Side-chain swaps in a minibinder against a Halobacteriaceae SagB/ThcOx family dehydrogenase

A binder at this site had to pair with an exposed strand edge, fit against a loop of small residues, and cover aromatic side chains lying among polar and charged groups. The target was a SagB/ThcOx family dehydrogenase from Halobacteriaceae.

Target sequence: MELGDVSQLLWAAQGETDADGHRAAPSAGATYPLEVFCLVARDGVPELDAGIYRYRPASHSLVQVGSEPVQTELRAASYDQAWVEEAPVALLIAGVEERTAREYGARAGELYVPMEAGHVGENIHLQVESLGLATVSVGGFEDTAVADVMGFEDERPLAIYPIGQRAD

Starting minibinder, 86 residues: HGKDKALEIFLDFDPESEKGLGREELFKLMEERNEKMEKMWEEFYEAAKENGYDDEVADKALKSHLEAFQIMIANMRKLREAAAAR

Here is the predicted structure of the unmutated complex.
Amino acid sequence: MELGDVSQLLWAAQGETDADGHRAAPSAGATYPLEVFCLVARDGVPELDAGIYRYRPASHSLVQVGSEPVQTELRAASYDQAWVEEAPVALLIAGVEERTAREYGARAGELYVPMEAGHVGENIHLQVESLGLATVSVGGFEDTAVADVMGFEDERPLAIYPIGQRAD
Amino acid sequence: HGKDKALEIFLDFDPESEKGLGREELFKLMEERNEKMEKMWEEFYEAAKENGYDDEVADKALKSHLEAFQIMIANMRKLREAAAAR
């Protein structure tokens, strides 16, 4: 997968769209509880080392946060979904519920954060189609296992989007 | 020593990219989908209030989401118009 494809996908997920820092997907009170991670498989993107990257919307950049690819472990945590391991790239959407709960209360964080992740996911699907790529939404996984693989302390995994060429 | 240093890779977004969502048609699809999602959120908060969710918190959250959708729709419209002009 090309780095340019990754760039367009990340922008669709959480890219900034104006000088005030609003993003391509909406967030209640601009609390932006979501974090988008780009998981690069070995040889998945020629310009990137394999590993875990966090997307930074303000600079439209990736910051490497893990040097070891985690696709095998994530497949195991996602009920053996083969595409989680086989895709050259996966986008993982996580939520820091406290950012929204601080403004709107704990129940609002629990309800709104997953819905905001849904908007991000729909933007990812639209961009995947336009790039001639394929993805699936993976919401079935062991939350604690995924969090452990990712090294999450405050983040809750919400969805995984393995992305690559459609085989059929 | 990669372990102790954050590697930051700056990306290029091209809103006019013929490969991706920078295209006029895709921005229009995002705009239209966002309008439908705005209605879905209105229905969601109404249902939540009917099922005992705190009315004041629900109304504040709904207002905040509707405002975010209006900003996002306006920004997508601007990006779509910029893409069409080129």

The binder's short strand paired with the backbone of target Leu62 and Gln64. Its first helix lay across target Trp11, His119 and Tyr112, and its second followed the target loop around Pro26. All structures and binding effects described here were computed, and none was measured. Each variant was compared with the reference, the best design up to that point.

The R33E/A68R variant showed a loss of predicted binding relative to the starting design. Binder Arg33 had touched target Glu122 and hydrogen-bonded to Asn123, while binder Ala68 had rested on target Pro26. The variant could not be placed reliably. Charge repulsion at the first site and crowding at the second were both plausible.

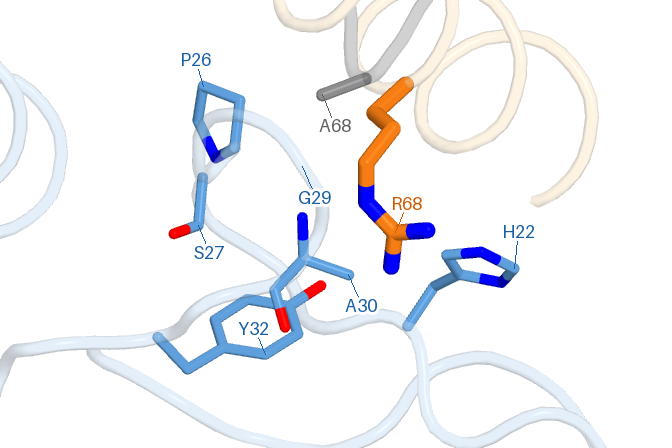
A68R overlaid on the reference pose near target Pro26 and Ser27, with the old side chain gray, the new one orange and target residues blue. Each close-up shows one of several predicted models, with close polar atoms joined by dashes; a bond that most other predictions lack is treated as absent in the text.

With E8Y/Y53I, modelled binding worsened. Binder Glu8 had formed a salt bridge with target Arg56 and hydrogen bonds to Ser59 and Ser61. Binder Tyr53, in a loop, had hydrogen-bonded to the backbone of target Ala108. No dependable pose emerged, but the swaps removed a charge and a hydroxyl that both appeared useful.

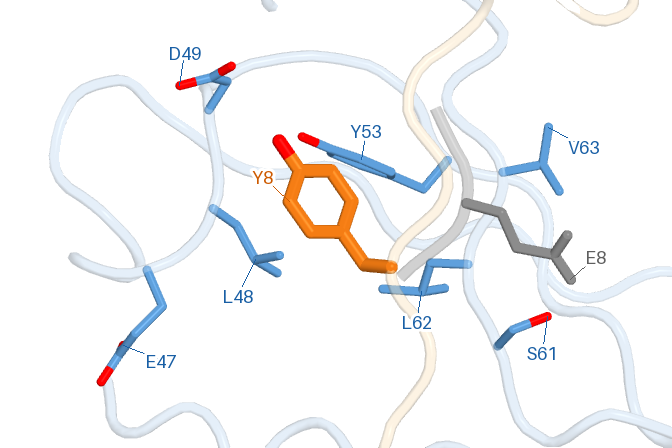
E8Y beside target Leu48, Ser61 and Val63.

Introducing K19H/L26F decreased the predicted affinity. Binder Lys19 had reached from a loop to target Glu2 and Asp5, forming salt bridges that a mostly neutral histidine would replace poorly. Binder Leu26 had met target Ser130, where phenylalanine may have been too bulky. The new contacts remained uncertain.

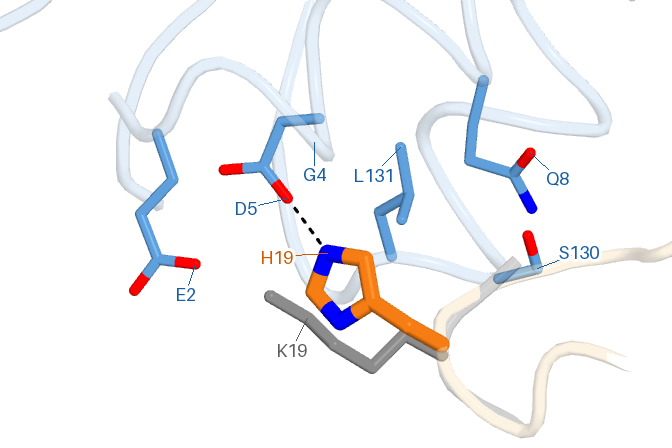
K19H near target Glu2 and Asp5.

When L11K/L26I was made, the binder was expected to bind worse, and its position was unresolved. Binder Leu11, just past the strand, had nestled among target Leu3, Ser7, His60 and Leu62. Burying a charge there was probably costlier than exchanging leucine for its isomer at binder position 26.

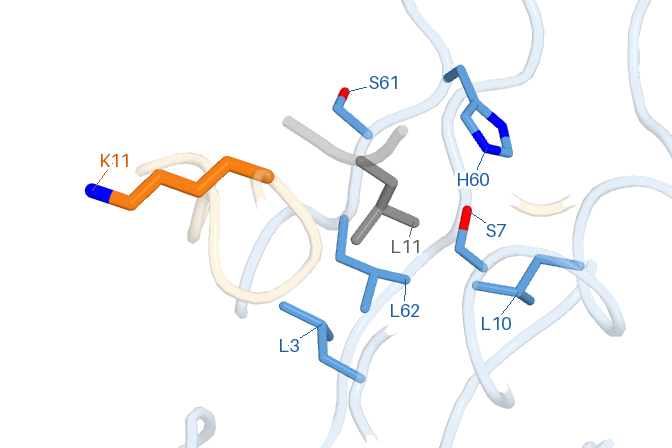
L11K overlaid on the reference pose among target Leu3, Ser7 and Leu62.

For predicted binding, L26I/A58L was roughly neutral. Binder Ile26 still met target Ser130, and binder Leu58, in the second helix, reached target Arg107 and Ala108, where alanine had only grazed Tyr112. The added contact brought no evident benefit, so the starting design remained the reference. Tolerance of L26I here pointed to L11K as the likelier cause of the preceding loss.

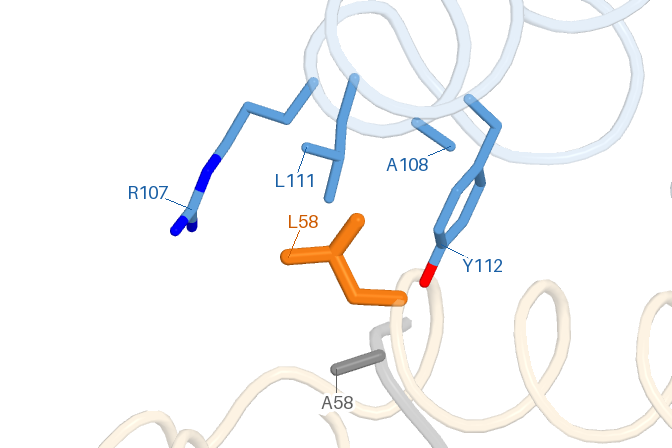
A58L beside target Arg107, Ala108 and Tyr112.

In the F13V/L26K/Y53K variant, computed recognition of the target was poorer than in the reference. Binder Phe13 had lain against target Gln8, Trp11 and His60, which the smaller valine might not span. The lysines placed charges where binder Leu26 and Tyr53 had packed. Without a trustworthy pose, these remained possible explanations only.

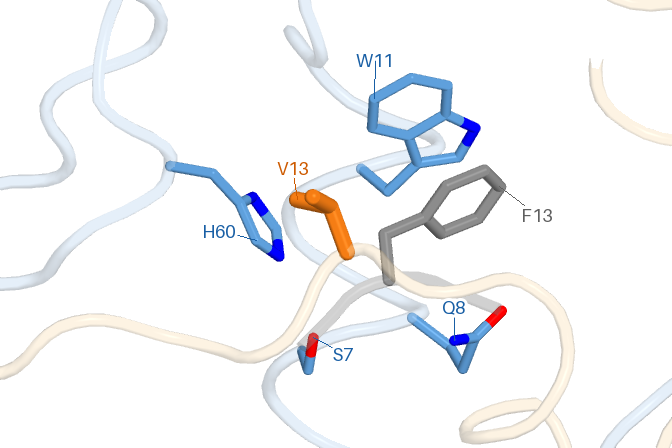
F13V near target Gln8, Trp11 and His60.

For F44L/L79K, the predicted result was a loss relative to the reference. Binder Phe44 had covered target Leu111 and Met115 from the first helix, and binder Leu79 had touched target Trp11 from the second. Both swaps may have weakened nonpolar packing, although no reliable complex was obtained.

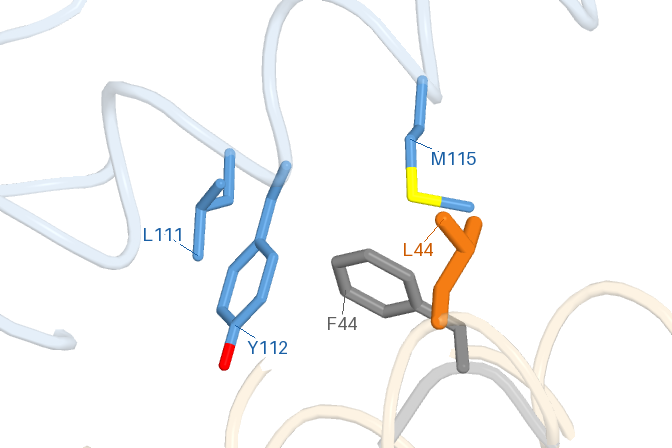
F44L overlaid on the reference pose near target Leu111, Tyr112 and Met115.

With S64A/M72V, predicted binding improved greatly, and this variant became the reference. Both swaps lay in the second helix. Binder Ala64 gave up serine's hydrogen bonds to target Gly29 and Tyr104, but stayed against Tyr104 and gained Ala28. Binder Val72 kept methionine's contacts with target Ala24 and Pro26, though not Ala25. Compact nonpolar groups may have fitted this loop at a lower cost in desolvation and flexibility, but neither swap was tested alone.

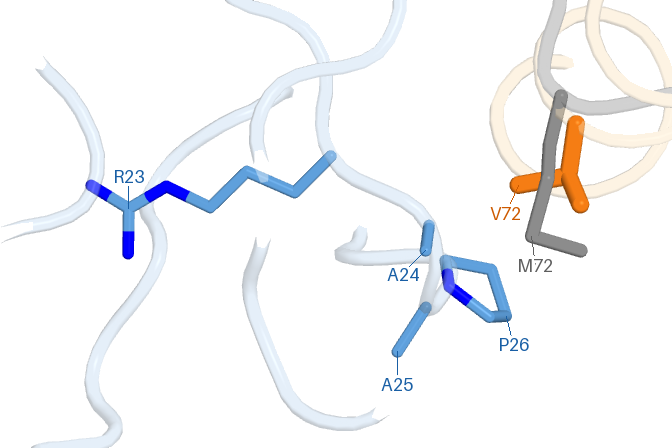
M72V against target Ala24, Ala25 and Pro26.

Introducing L11V/E50A/F69T lowered the computed affinity. Of leucine's partners, binder Val11 retained only target Ser7, losing even the backbone hydrogen bond to His60. Binder Phe69 had spanned target Pro26 and His119, whereas threonine only brushed Pro26. Binder position 50 made no lasting contact in either form, so lost packing at the other two sites was the likelier cause.

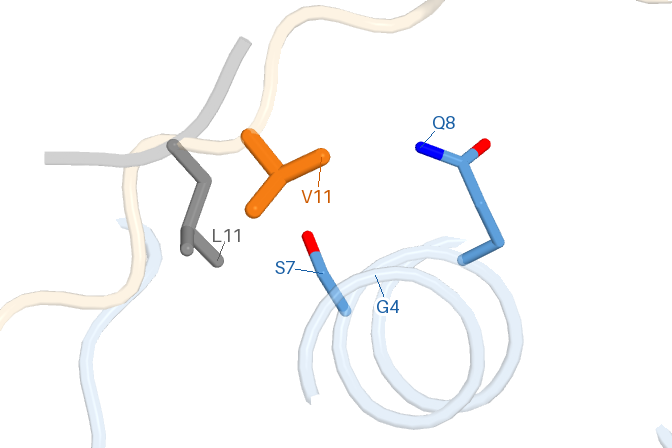
L11V near target Gly4, Ser7 and Gln8, with the reference overlaid on the variant's pose.

Once K19I/A61N/M76K was made, the binder was predicted to bind far worse, with no credible pose. Binder Lys19 had formed a salt bridge with target Asp5, which isoleucine could not do. Binder Ala61 had sat against target Tyr112, and binder Met76 against target Trp11, Thr17 and Ala24. An amide and a charge probably suited these packed sites poorly.

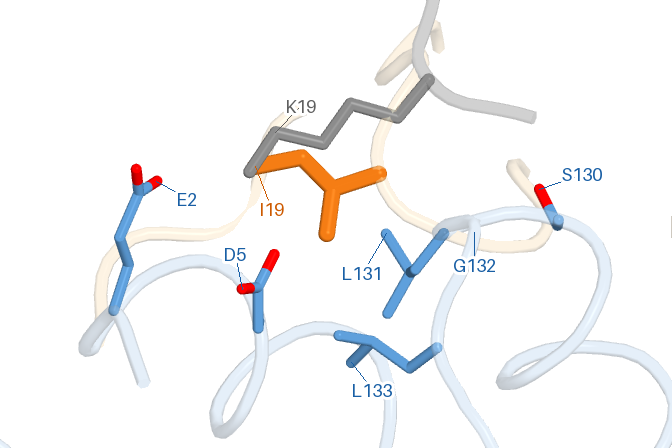
K19I overlaid on the reference pose near target Glu2, Asp5 and Leu131.

For modelled binding, A61G/H65M/M76F was beneficial, and all three swaps were carried into the new reference. Binder His65 had touched target Ala28 and Tyr112, whereas methionine lay against Pro26, Ala28 and Glu116. Binder Gly61 only skimmed target Tyr112, which now hydrogen-bonded to the backbone of binder Leu62. Binder Phe76 kept target Trp11 and Ala24 but lost Thr17. A closer helix approach, a pliable methionine and aromatic packing could each have contributed.

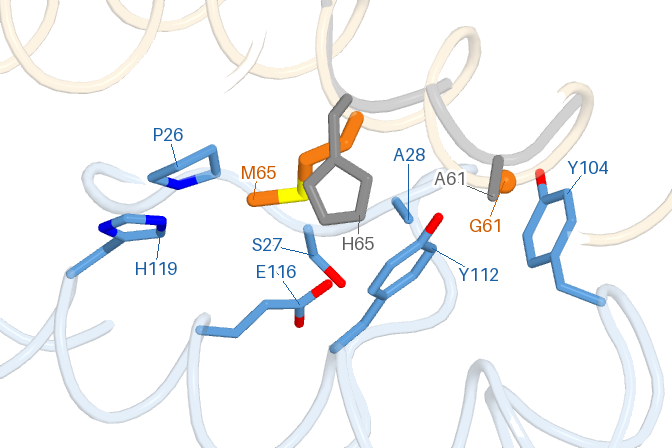
H65M and A61G among target Pro26, Ala28, Tyr104, Tyr112 and Glu116.

In the L11V/N34K variant, predicted recognition was far poorer than in the reference. Binder Val11 kept target Leu3, Ser7 and His60 but no longer reached Ser61 or Leu62. Binder Asn34, in the first helix, had lightly touched target Pro26 and Asn123, while lysine found no steady partner. Valine again seemed too short, although the added charge may also have mattered.

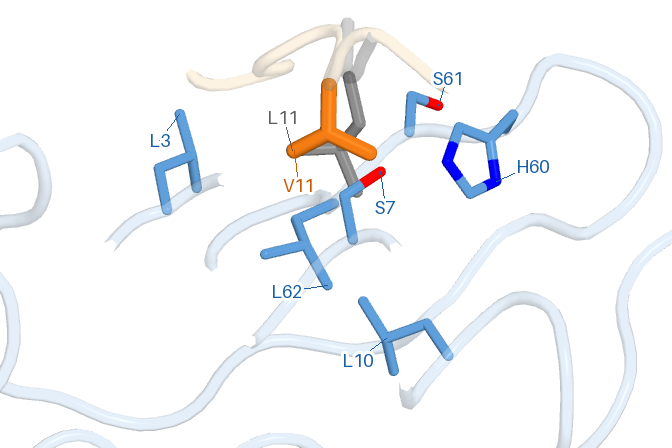
L11V among target Leu3, Ser7, His60 and Leu62.

The L26I/N34K variant gave a large loss in computed binding. Binder Leu26 had contacted target Leu126, Gln127 and Ser130, but isoleucine met Trp11 instead, and binder Lys34 again lacked a stable contact. Its presence in two large losses made N34K a suspect. L26I could not be cleared, however, because it had been tolerated only in an earlier background.

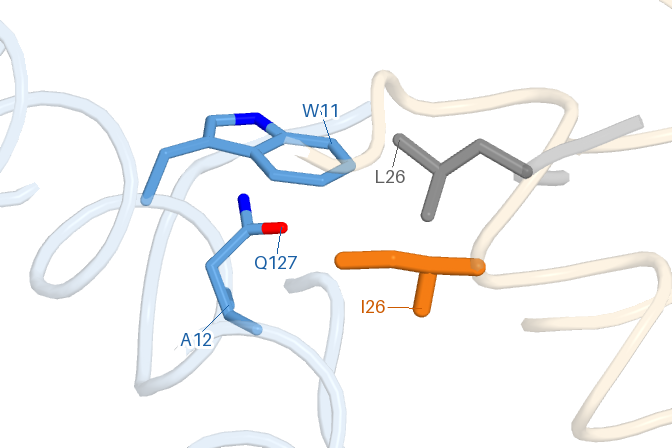
L26I near target Trp11, Ala12 and Gln127, with the reference overlaid on the variant's pose.

With L21I/F27H/A64N, expected binding worsened sharply. Binder Ile21 preserved its loop's packing and backbone pairing with target Ser130. Binder His27 largely lost the contact that phenylalanine had made with target Trp11. Binder Asn64 hydrogen-bonded to target Tyr104 but lost Ala28. Taken with the earlier serine, this suggested that a snug nonpolar fit mattered more there than a hydrogen bond.

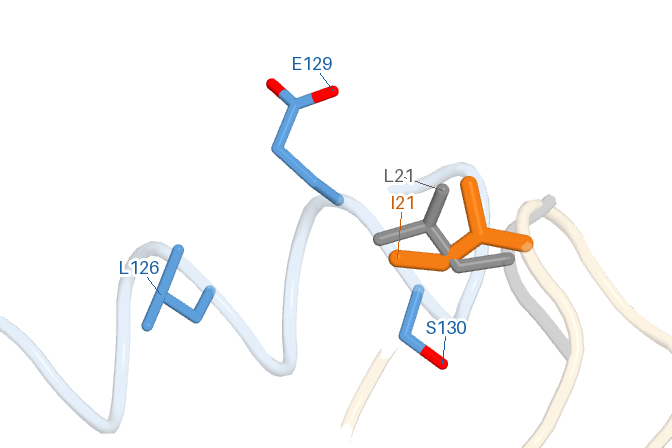
L21I beside target Leu126, Glu129 and Ser130.

Introducing M65Q/F69W/N75G greatly decreased the predicted affinity. Binder Gln65 scarcely reached methionine's former partners, while binder Trp69 still covered target Pro26 and His119. Binder Gly75 lost asparagine's hydrogen bonds to target Thr17 and Asp18 and may have loosened the second helix. The contacts implicated M65Q and N75G without showing that the larger ring was harmless.

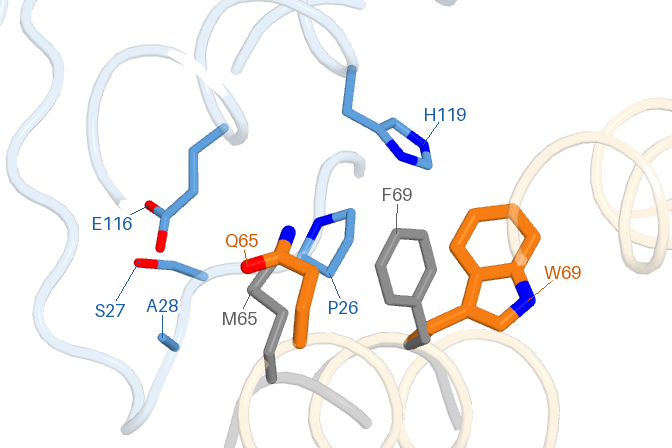
M65Q and F69W near target Pro26, Ala28, Glu116 and His119.

The best design overall carried A61G/S64A/H65M/M72V/M76F. It was predicted to bind far better than the starting design, and its interface was modelled with confidence.

Final sequence: HGKDKALEIFLDFDPESEKGLGREELFKLMEERNEKMEKMWEEFYEAAKENGYDDEVADKGLKAMLEAFQIVIANFRKLREAAAAR

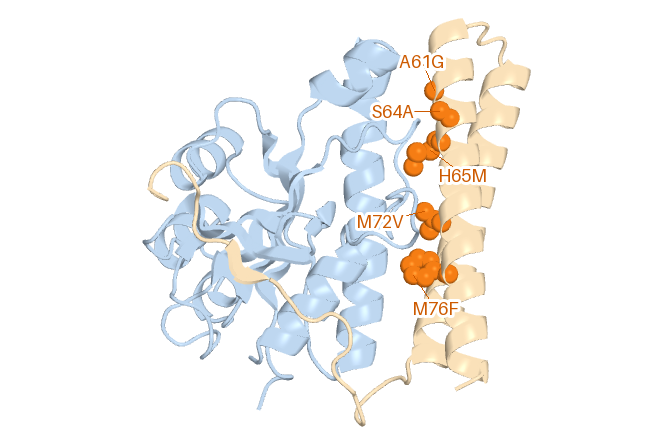
The final complex, with the target pale blue, the binder pale orange and side chains that differ from the start as orange spheres.

The predictions favored a close, largely nonpolar fit between the binder's second helix and the target loop from Ala24 to Ala28. This meant small residues at binder positions 61, 64 and 68, methionine at 65 and valine at 72, with Phe69 bridging target Pro26 and His119. Target Trp11 was best covered by large hydrophobic side chains, here binder Phe13, Phe27, Phe76 and Leu79. The favored design also kept binder Leu11 beside the paired strands, binder Leu26 on target Leu126, and polar links from binder Glu8, Arg33 and Asn75 to target Arg56, Glu122 and Thr17/Asp18, respectively.

The predictions disfavored variants that put charges at packed nonpolar sites or lysine at binder position 34, shrank the hydrophobic anchors, or removed those polar links. Because every variant combined swaps, these preferences were firmer for the combinations than for any single position.